# Mutating an antibody Fv against S-adenosylmethionine decarboxylase

The target is S-adenosylmethionine decarboxylase from a viral metagenome, possibly a single domain of it: MSQLLQGRAVGVHLLVNVYDVPDISLLEYLTCGRPLLDQIVQIMQLHVMAQTGHQFQPKGYTYAYVLSESHFTIHTYPEHRSCYIDLFCCHPEFNPVQAIHLIKRMFHTEHVRYQIVPR

The starting Fv: VH: EVQLVQSGAEVKKPGSSVKVSCKASGGSFINSNISWVRQAPGQGLEWMGGIYIIDDFINYAQKFQGRVTITADESTSTAYMELSSLRSEDTAVYYCAREIYVPSGDAWVIDSWGQGTLVTVSS VL: NFMLTQPHSVSESPGKTVTISCTRSSGDIRSSYVYWYQQRPGSAPTTVIYRNDIRFSGVPDRFSGSIDSSSNSASLTISGLKTEDEADYYCQSLDLILNIKVFGGGTKLTVL

Backbone model:
Amino acid sequence: MSQLLQGRAVGVHLLVNVYDVPDISLLEYLTCGRPLLDQIVQIMQLHVMAQTGHQFQPKGYTYAYVLSESHFTIHTYPEHRSCYIDLFCCHPEFNPVQAIHLIKRMFHTEHVRYQIVPR
Amino acid sequence: EVQLVQSGAEVKKPGSSVKVSCKASGGSFINSNISWVRQAPGQGLEWMGGIYIIDDFINYAQKFQGRVTITADESTSTAYMELSSLRSEDTAVYYCAREIYVPSGDAWVIDSWGQGTLVTVSS
Amino acid sequence: NFMLTQPHSVSESPGKTVTISCTRSSGDIRSSYVYWYQQRPGSAPTTVIYRNDIRFSGVPDRFSGSIDSSSNSASLTISGLKTEDEADYYCQSLDLILNIKVFGGGTKLTVL
């Protein structure tokens, strides 16, 4: 099993839990959060093929970008001031540490837990 | 077209610090990454660290973590590398290199190198 | 992390073809892009190949890059060798986990 995985370099899967977001509107409303997500996409040169999302009532949202070789998703929990981000990218120059840096800046918090999983 | 001009050679004593500048002209500084690479006499290239200008993302090679500080000044289009607690084995030519994103190749590419700055560390 | 191993030196006659190897010690060579740089004596390096096999602007088409997954290596091939090709050549790749650039040890090309 491990030999098959070692023979294929698919990409990197980044999982980020974001806590203590001070501007709760970024977690409540897709219209507030979406511009920040779009900036991450732009700065990291992610190539969006399709995207979709859902605004929950009364608050909270989920959003997903289908990337040319991967995906970028977020699910928010405003009642806990948290969100959960999944960024899987097969591009050989994808920089998960930079992604974590940008997430902290965009959501204005240093309180994150993350896992970087080679695939 | 794009040029990186580095500060001049320096002679330093062990235990001191050196700060090398790298001024970019031409191109878009904000949309570039600046890497610092050194080369000891008769040796190969060694990456020290780099900065993504657009988001101030800075990453250091572990060997230099704690001794190297990389910064940039967007208003002057200048990157800086400071190496502290100098030792004789830090004697090297220090290069800056500019990376740009090339959309057609979907890759970052070093498109320009500075001329190099010789730092000599001797007692 | 991993190392990139290059032969210390290679030599060949003008007009012939030379291949410089770059072998990755651990992890798959295809997990990140390979780059090639040329450094003439007393000069800064210049980019020859990026993204495994794309020639940088102004680089003659007698320079080519390739990946061989069976040997976990990259290669720089220079055909129609000219005396001006005499230089040191470095491969470089990215360690995705540590987010660092890794250079090969360099290869001195002598054109006889």

Numbering is sequential along each chain and follows no antibody scheme. All structures and binding outcomes here are computed, with no experiment behind them.

The Fv starts out over the target loop from H91 to N95, which heavy CDR3 and the light CDRs approach together. Heavy CDR3 also reaches target Q45 and H47 in a neighboring loop. Heavy CDR2 lies against target I43 and the helix carrying V97, Q98, H101, L102 and R105. Each trial is compared with the parent, meaning the best design so far.

## Trial 1: heavy W108Y

Compared with the parent, heavy W108Y produces much looser predicted binding. This CDR3 tryptophan makes a backbone hydrogen bond with target E93, and the tyrosine variant cannot be placed reliably. Tyrosine has the same backbone, so the larger ring may help hold the loop in shape.

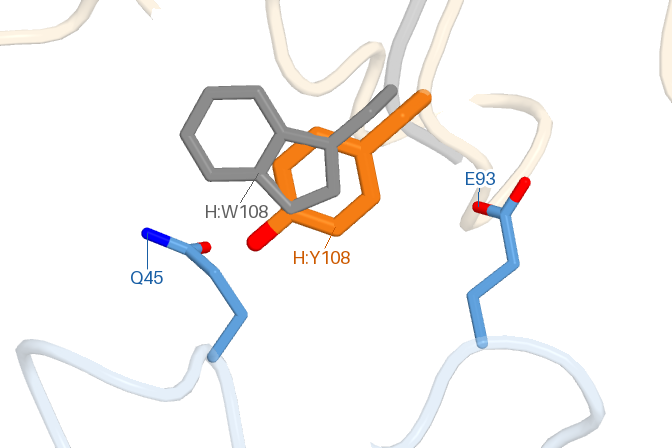
Heavy W108Y near target Q45 and E93, with the old side chain gray, the new one orange and target residues blue. Throughout, dashed lines are the polar contacts of just the one model drawn; the text counts only contacts that most of the models share.

## Trial 2: heavy Y52E

With heavy Y52E in place, the Fv is predicted to bind far more loosely. The CDR2 tyrosine hydrogen-bonds to target N95 and rests against Q98, while glutamate leaves the docking uncertain. A shorter, charged side chain probably cannot supply both the reach and the flat packing surface.

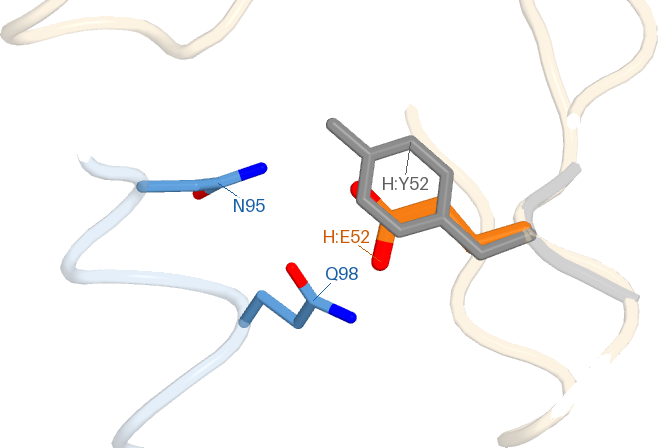
Heavy Y52E, laid onto the parent's pose, with target N95 and Q98.

## Trial 3: light D28E

Light D28E is expected to make the Fv a weaker binder. The CDR1 aspartate only grazes target Q6 and G7, yet the glutamate variant has no dependable binding geometry. Such faint contacts do not explain the loss.

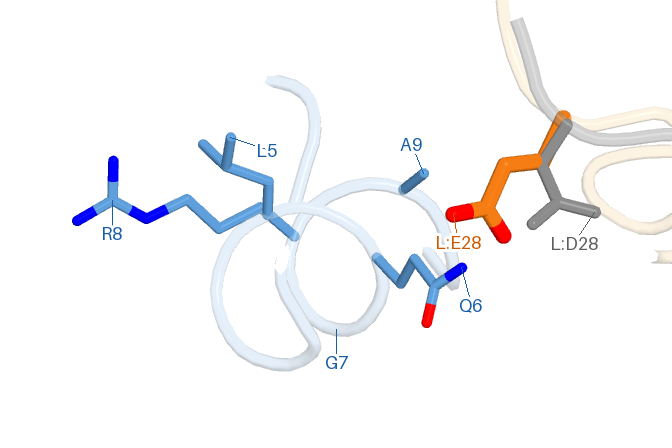
Light D28E beside target L5 through A9.

## Trial 4: light R30T

By prediction, light R30T leaves the Fv binding about as tightly. The CDR1 arginine brushes target G7 and A9, and threonine makes no lasting contact. The long side chain seems to contribute little in this parent, which stays unchanged.

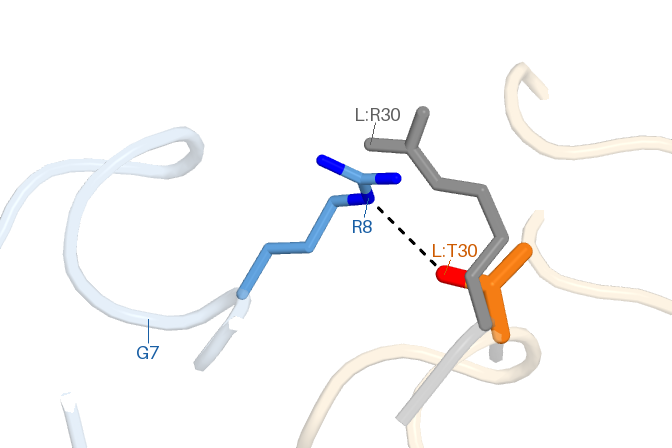
Light R30T with target G7 and R8.

## Trial 5: heavy A107T

The prediction for heavy A107T: a much worse binder. This CDR3 alanine makes only glancing contact with target E93, but it sits between heavy D106 and W108, which both hydrogen-bond to the target. Threonine gives no trustworthy pose, perhaps because its branched side chain distorts that stretch.

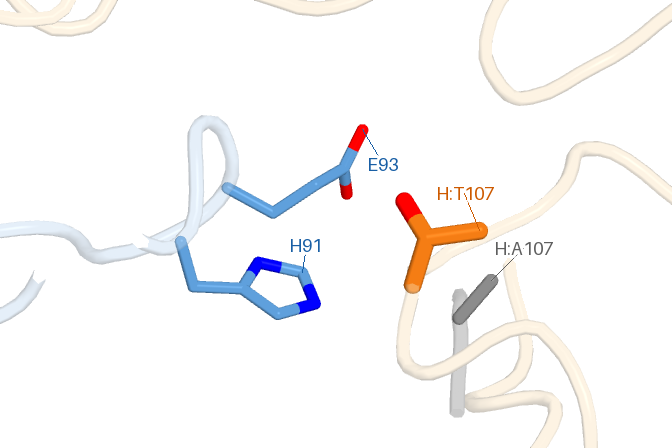
Heavy A107T with target H91 and E93.

## Trial 6: light N99G

Light N99G gives tighter predicted binding than the parent. The CDR3 asparagine hydrogen-bonds to target N95, whereas glycine just skims N95 and V97. New packing appears elsewhere: heavy D55 against target I43, heavy W108 against target E93, and light R30 against target R8.

Removing the side chain may let the Fv settle closer, which could outweigh the lost hydrogen bond. Light N99G is carried forward as the new parent.

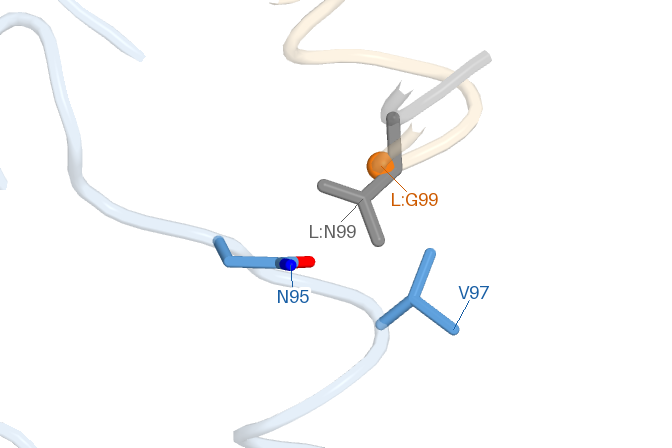
Light N99G with target N95 and V97.

## Trial 7: heavy A107G

Once heavy A107G is introduced, the modelled Fv binds far more loosely. Alanine again scarcely meets target E93, and glycine leaves no convincing docked arrangement. Since both a larger and a smaller residue do badly, alanine may suit the loop by being compact without being too flexible.

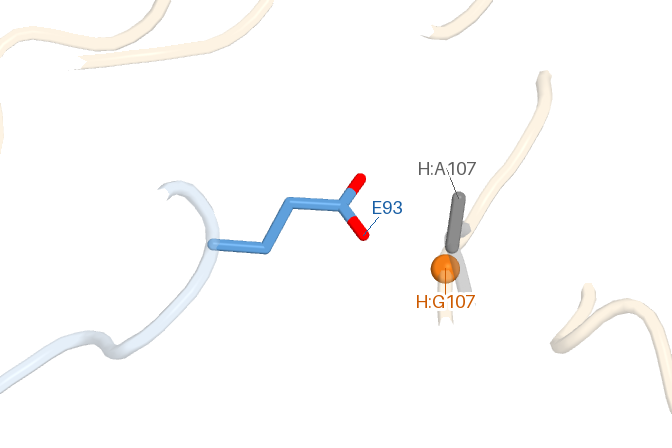
Heavy A107G with target E93.

## Trial 8: heavy D106N

Heavy D106N is predicted to weaken binding relative to the parent. The CDR3 aspartate packs against target H91 and hydrogen-bonds to it, including through the backbone, but lies near the like charge of target E69. Asparagine keeps those H91 contacts and removes the apparent repulsion, so the contacts do not account for the result.

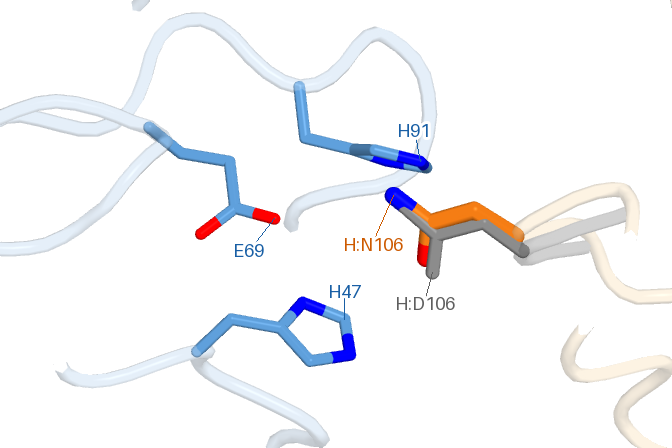
Heavy D106N with target H47, E69 and H91.

## Trial 9: heavy S104E

Heavy S104E leaves computed binding about where it was. Neither serine nor glutamate at this CDR3 position touches the target consistently. The hydrogen bond from heavy Y101 to target H47 disappears, which suggests it matters little. The mutation is not kept.

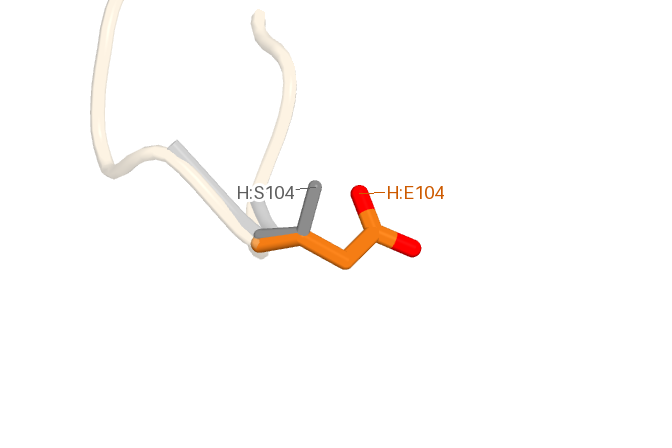
Heavy S104E, with no target residue near enough to draw.

## Trial 10: heavy F57I

For heavy F57I, the predicted verdict is a far worse binder. The CDR2 phenylalanine lies across target V97, Q98 and H101, and with isoleucine the Fv's placement becomes doubtful. Hydrophobicity alone seems insufficient, since a broad ring can cover a helix surface in a way that a branched chain may not.

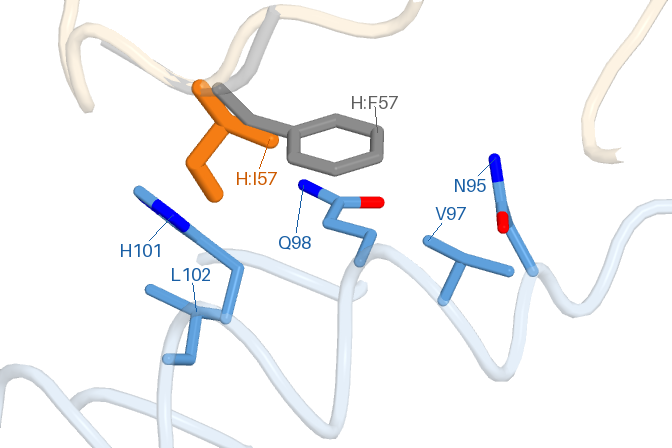
Heavy F57I, laid onto the parent's pose, with target N95, V97, Q98, H101 and L102.

## Trial 11: light L96Q

Against the parent, light L96Q produces much tighter predicted binding. The CDR3 leucine packs against target V12 and E93. Glutamine keeps the V12 contact and adds hydrogen bonds to the backbone of target H91, P92 and F94.

Loops often leave backbone polar groups available, and a glutamine amide can both donate and accept hydrogen bonds. That pairing likely explains the gain, which comes despite losing the bond from heavy Y101 to target H47. The parent now carries light L96Q/N99G.

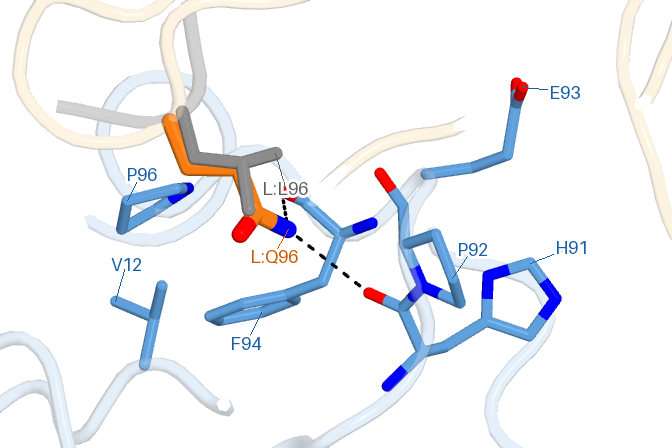
Light L96Q with target V12, H91 through F94, and P96.

## Trial 12: light S31A

With light S31A, the Fv is expected to bind much as before. The CDR1 serine lightly touches target R8 and P92, and alanine is similarly marginal against V10 and P92. The hydroxyl appears dispensable, and the parent stays.

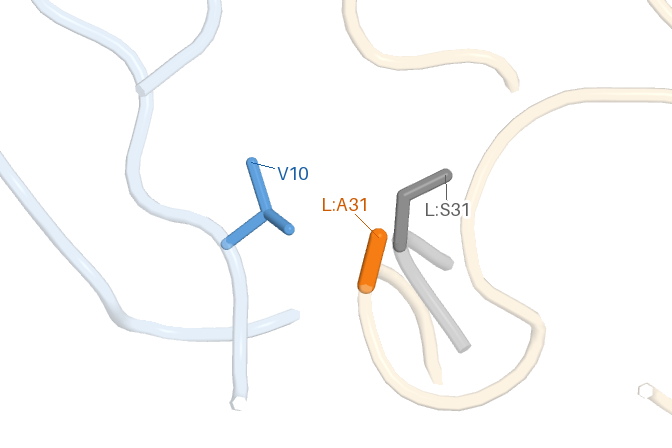
Light S31A with target V10.

## Trial 13: light Y33R

Light Y33R renders the modelled Fv a much weaker binder. The CDR1 tyrosine covers target H91, P92 and E93. Arginine still packs against P92 and E93 and forms a salt bridge with E93, while light Q96 gains packing on target P92. The contact between this position and target H91 is lost, however, so the ring's fit there appears to be worth more than the new charge pair.

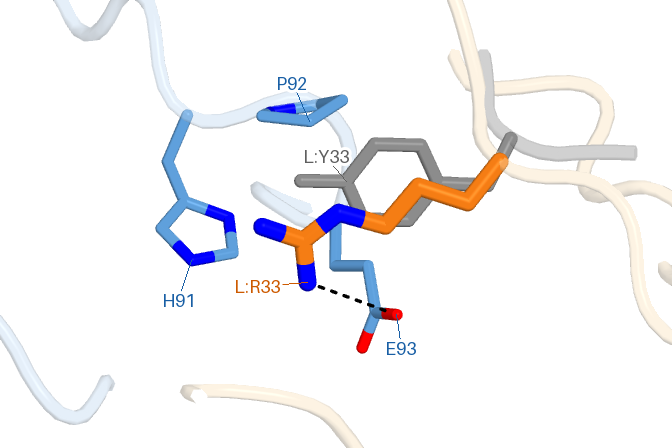
Light Y33R with target H91, P92 and E93.

## Trial 14: light Q96I

Light Q96I is predicted to leave the Fv binding less tightly. Isoleucine retains the packing on target V12 but loses the hydrogen bonds to the backbone of H91, P92 and F94. Both leucine and isoleucine trail glutamine, supporting the idea that its amide provides the advantage.

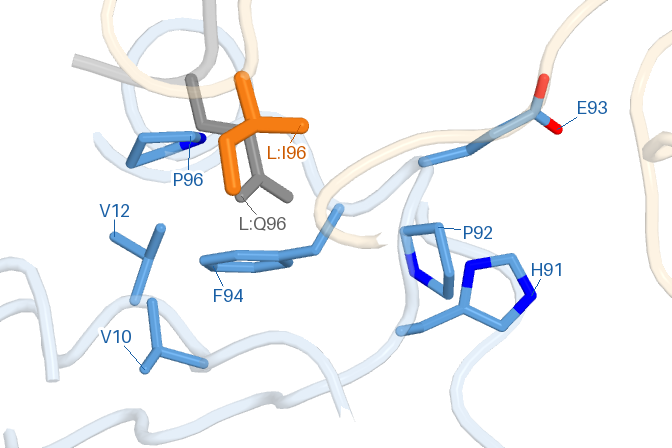
Light Q96I with target V10, V12, H91 through F94, and P96.

## Trial 15: heavy D55Y

The computed call on heavy D55Y: a far worse binder. The CDR2 aspartate nestles against target I43, H101 and L102, hydrogen-bonds to Q98, and makes backbone hydrogen bonds with H101 and R105. The tyrosine variant finds no reliable fit, plausibly because the ring is too bulky for this closely bonded spot.

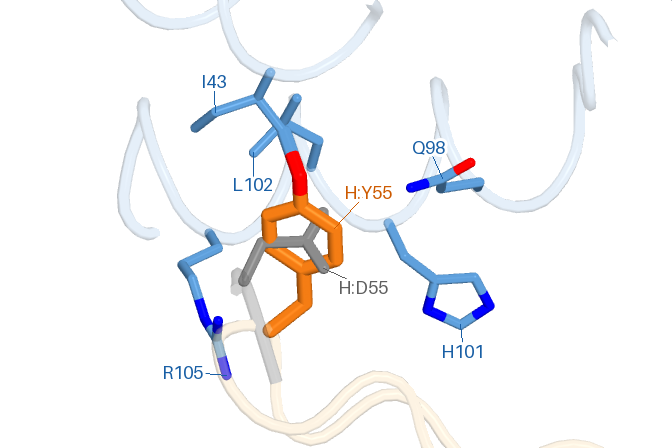
Heavy D55Y with target I43, Q98, H101, L102 and R105.

## The resulting design

The best design overall is light L96Q/N99G: VH: EVQLVQSGAEVKKPGSSVKVSCKASGGSFINSNISWVRQAPGQGLEWMGGIYIIDDFINYAQKFQGRVTITADESTSTAYMELSSLRSEDTAVYYCAREIYVPSGDAWVIDSWGQGTLVTVSS VL: NFMLTQPHSVSESPGKTVTISCTRSSGDIRSSYVYWYQQRPGSAPTTVIYRNDIRFSGVPDRFSGSIDSSSNSASLTISGLKTEDEADYYCQSLDQILGIKVFGGGTKLTVL

It is predicted to bind far better than the starting Fv, although confidence in its modelled interface is only moderate.

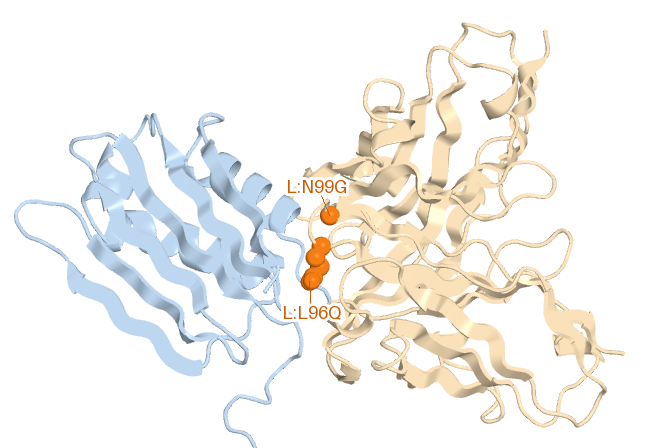
The final complex, with the target pale blue, the Fv pale orange and light L96Q/N99G marked by orange spheres.

## What this target wants from a binder

At the target's H91 to N95 loop, the predictions favor backbone hydrogen bonding and aromatic packing. That means glutamine at light 96, tyrosine at light 33 and tryptophan at heavy 108. They also favor aspartate at heavy 106, alanine at heavy 107 and glycine over asparagine at light 99. Light Y35 hydrogen-bonds to target E93 too, but no trial tests it.

Along the target helix, they favor keeping heavy Y52 and F57 as aromatic surfaces, with the small, polar heavy D55 between them in the loop. Light 30, light 31 and heavy 104 tolerate the mutations tried, without predicted benefit.

The predictions argue against replacing the interface rings tested, resizing heavy A107, putting bulk at heavy 55, or using an aliphatic residue at light 96. Even conservative swaps such as light D28E and heavy D106N cost predicted binding, and an added salt bridge need not make up for lost packing.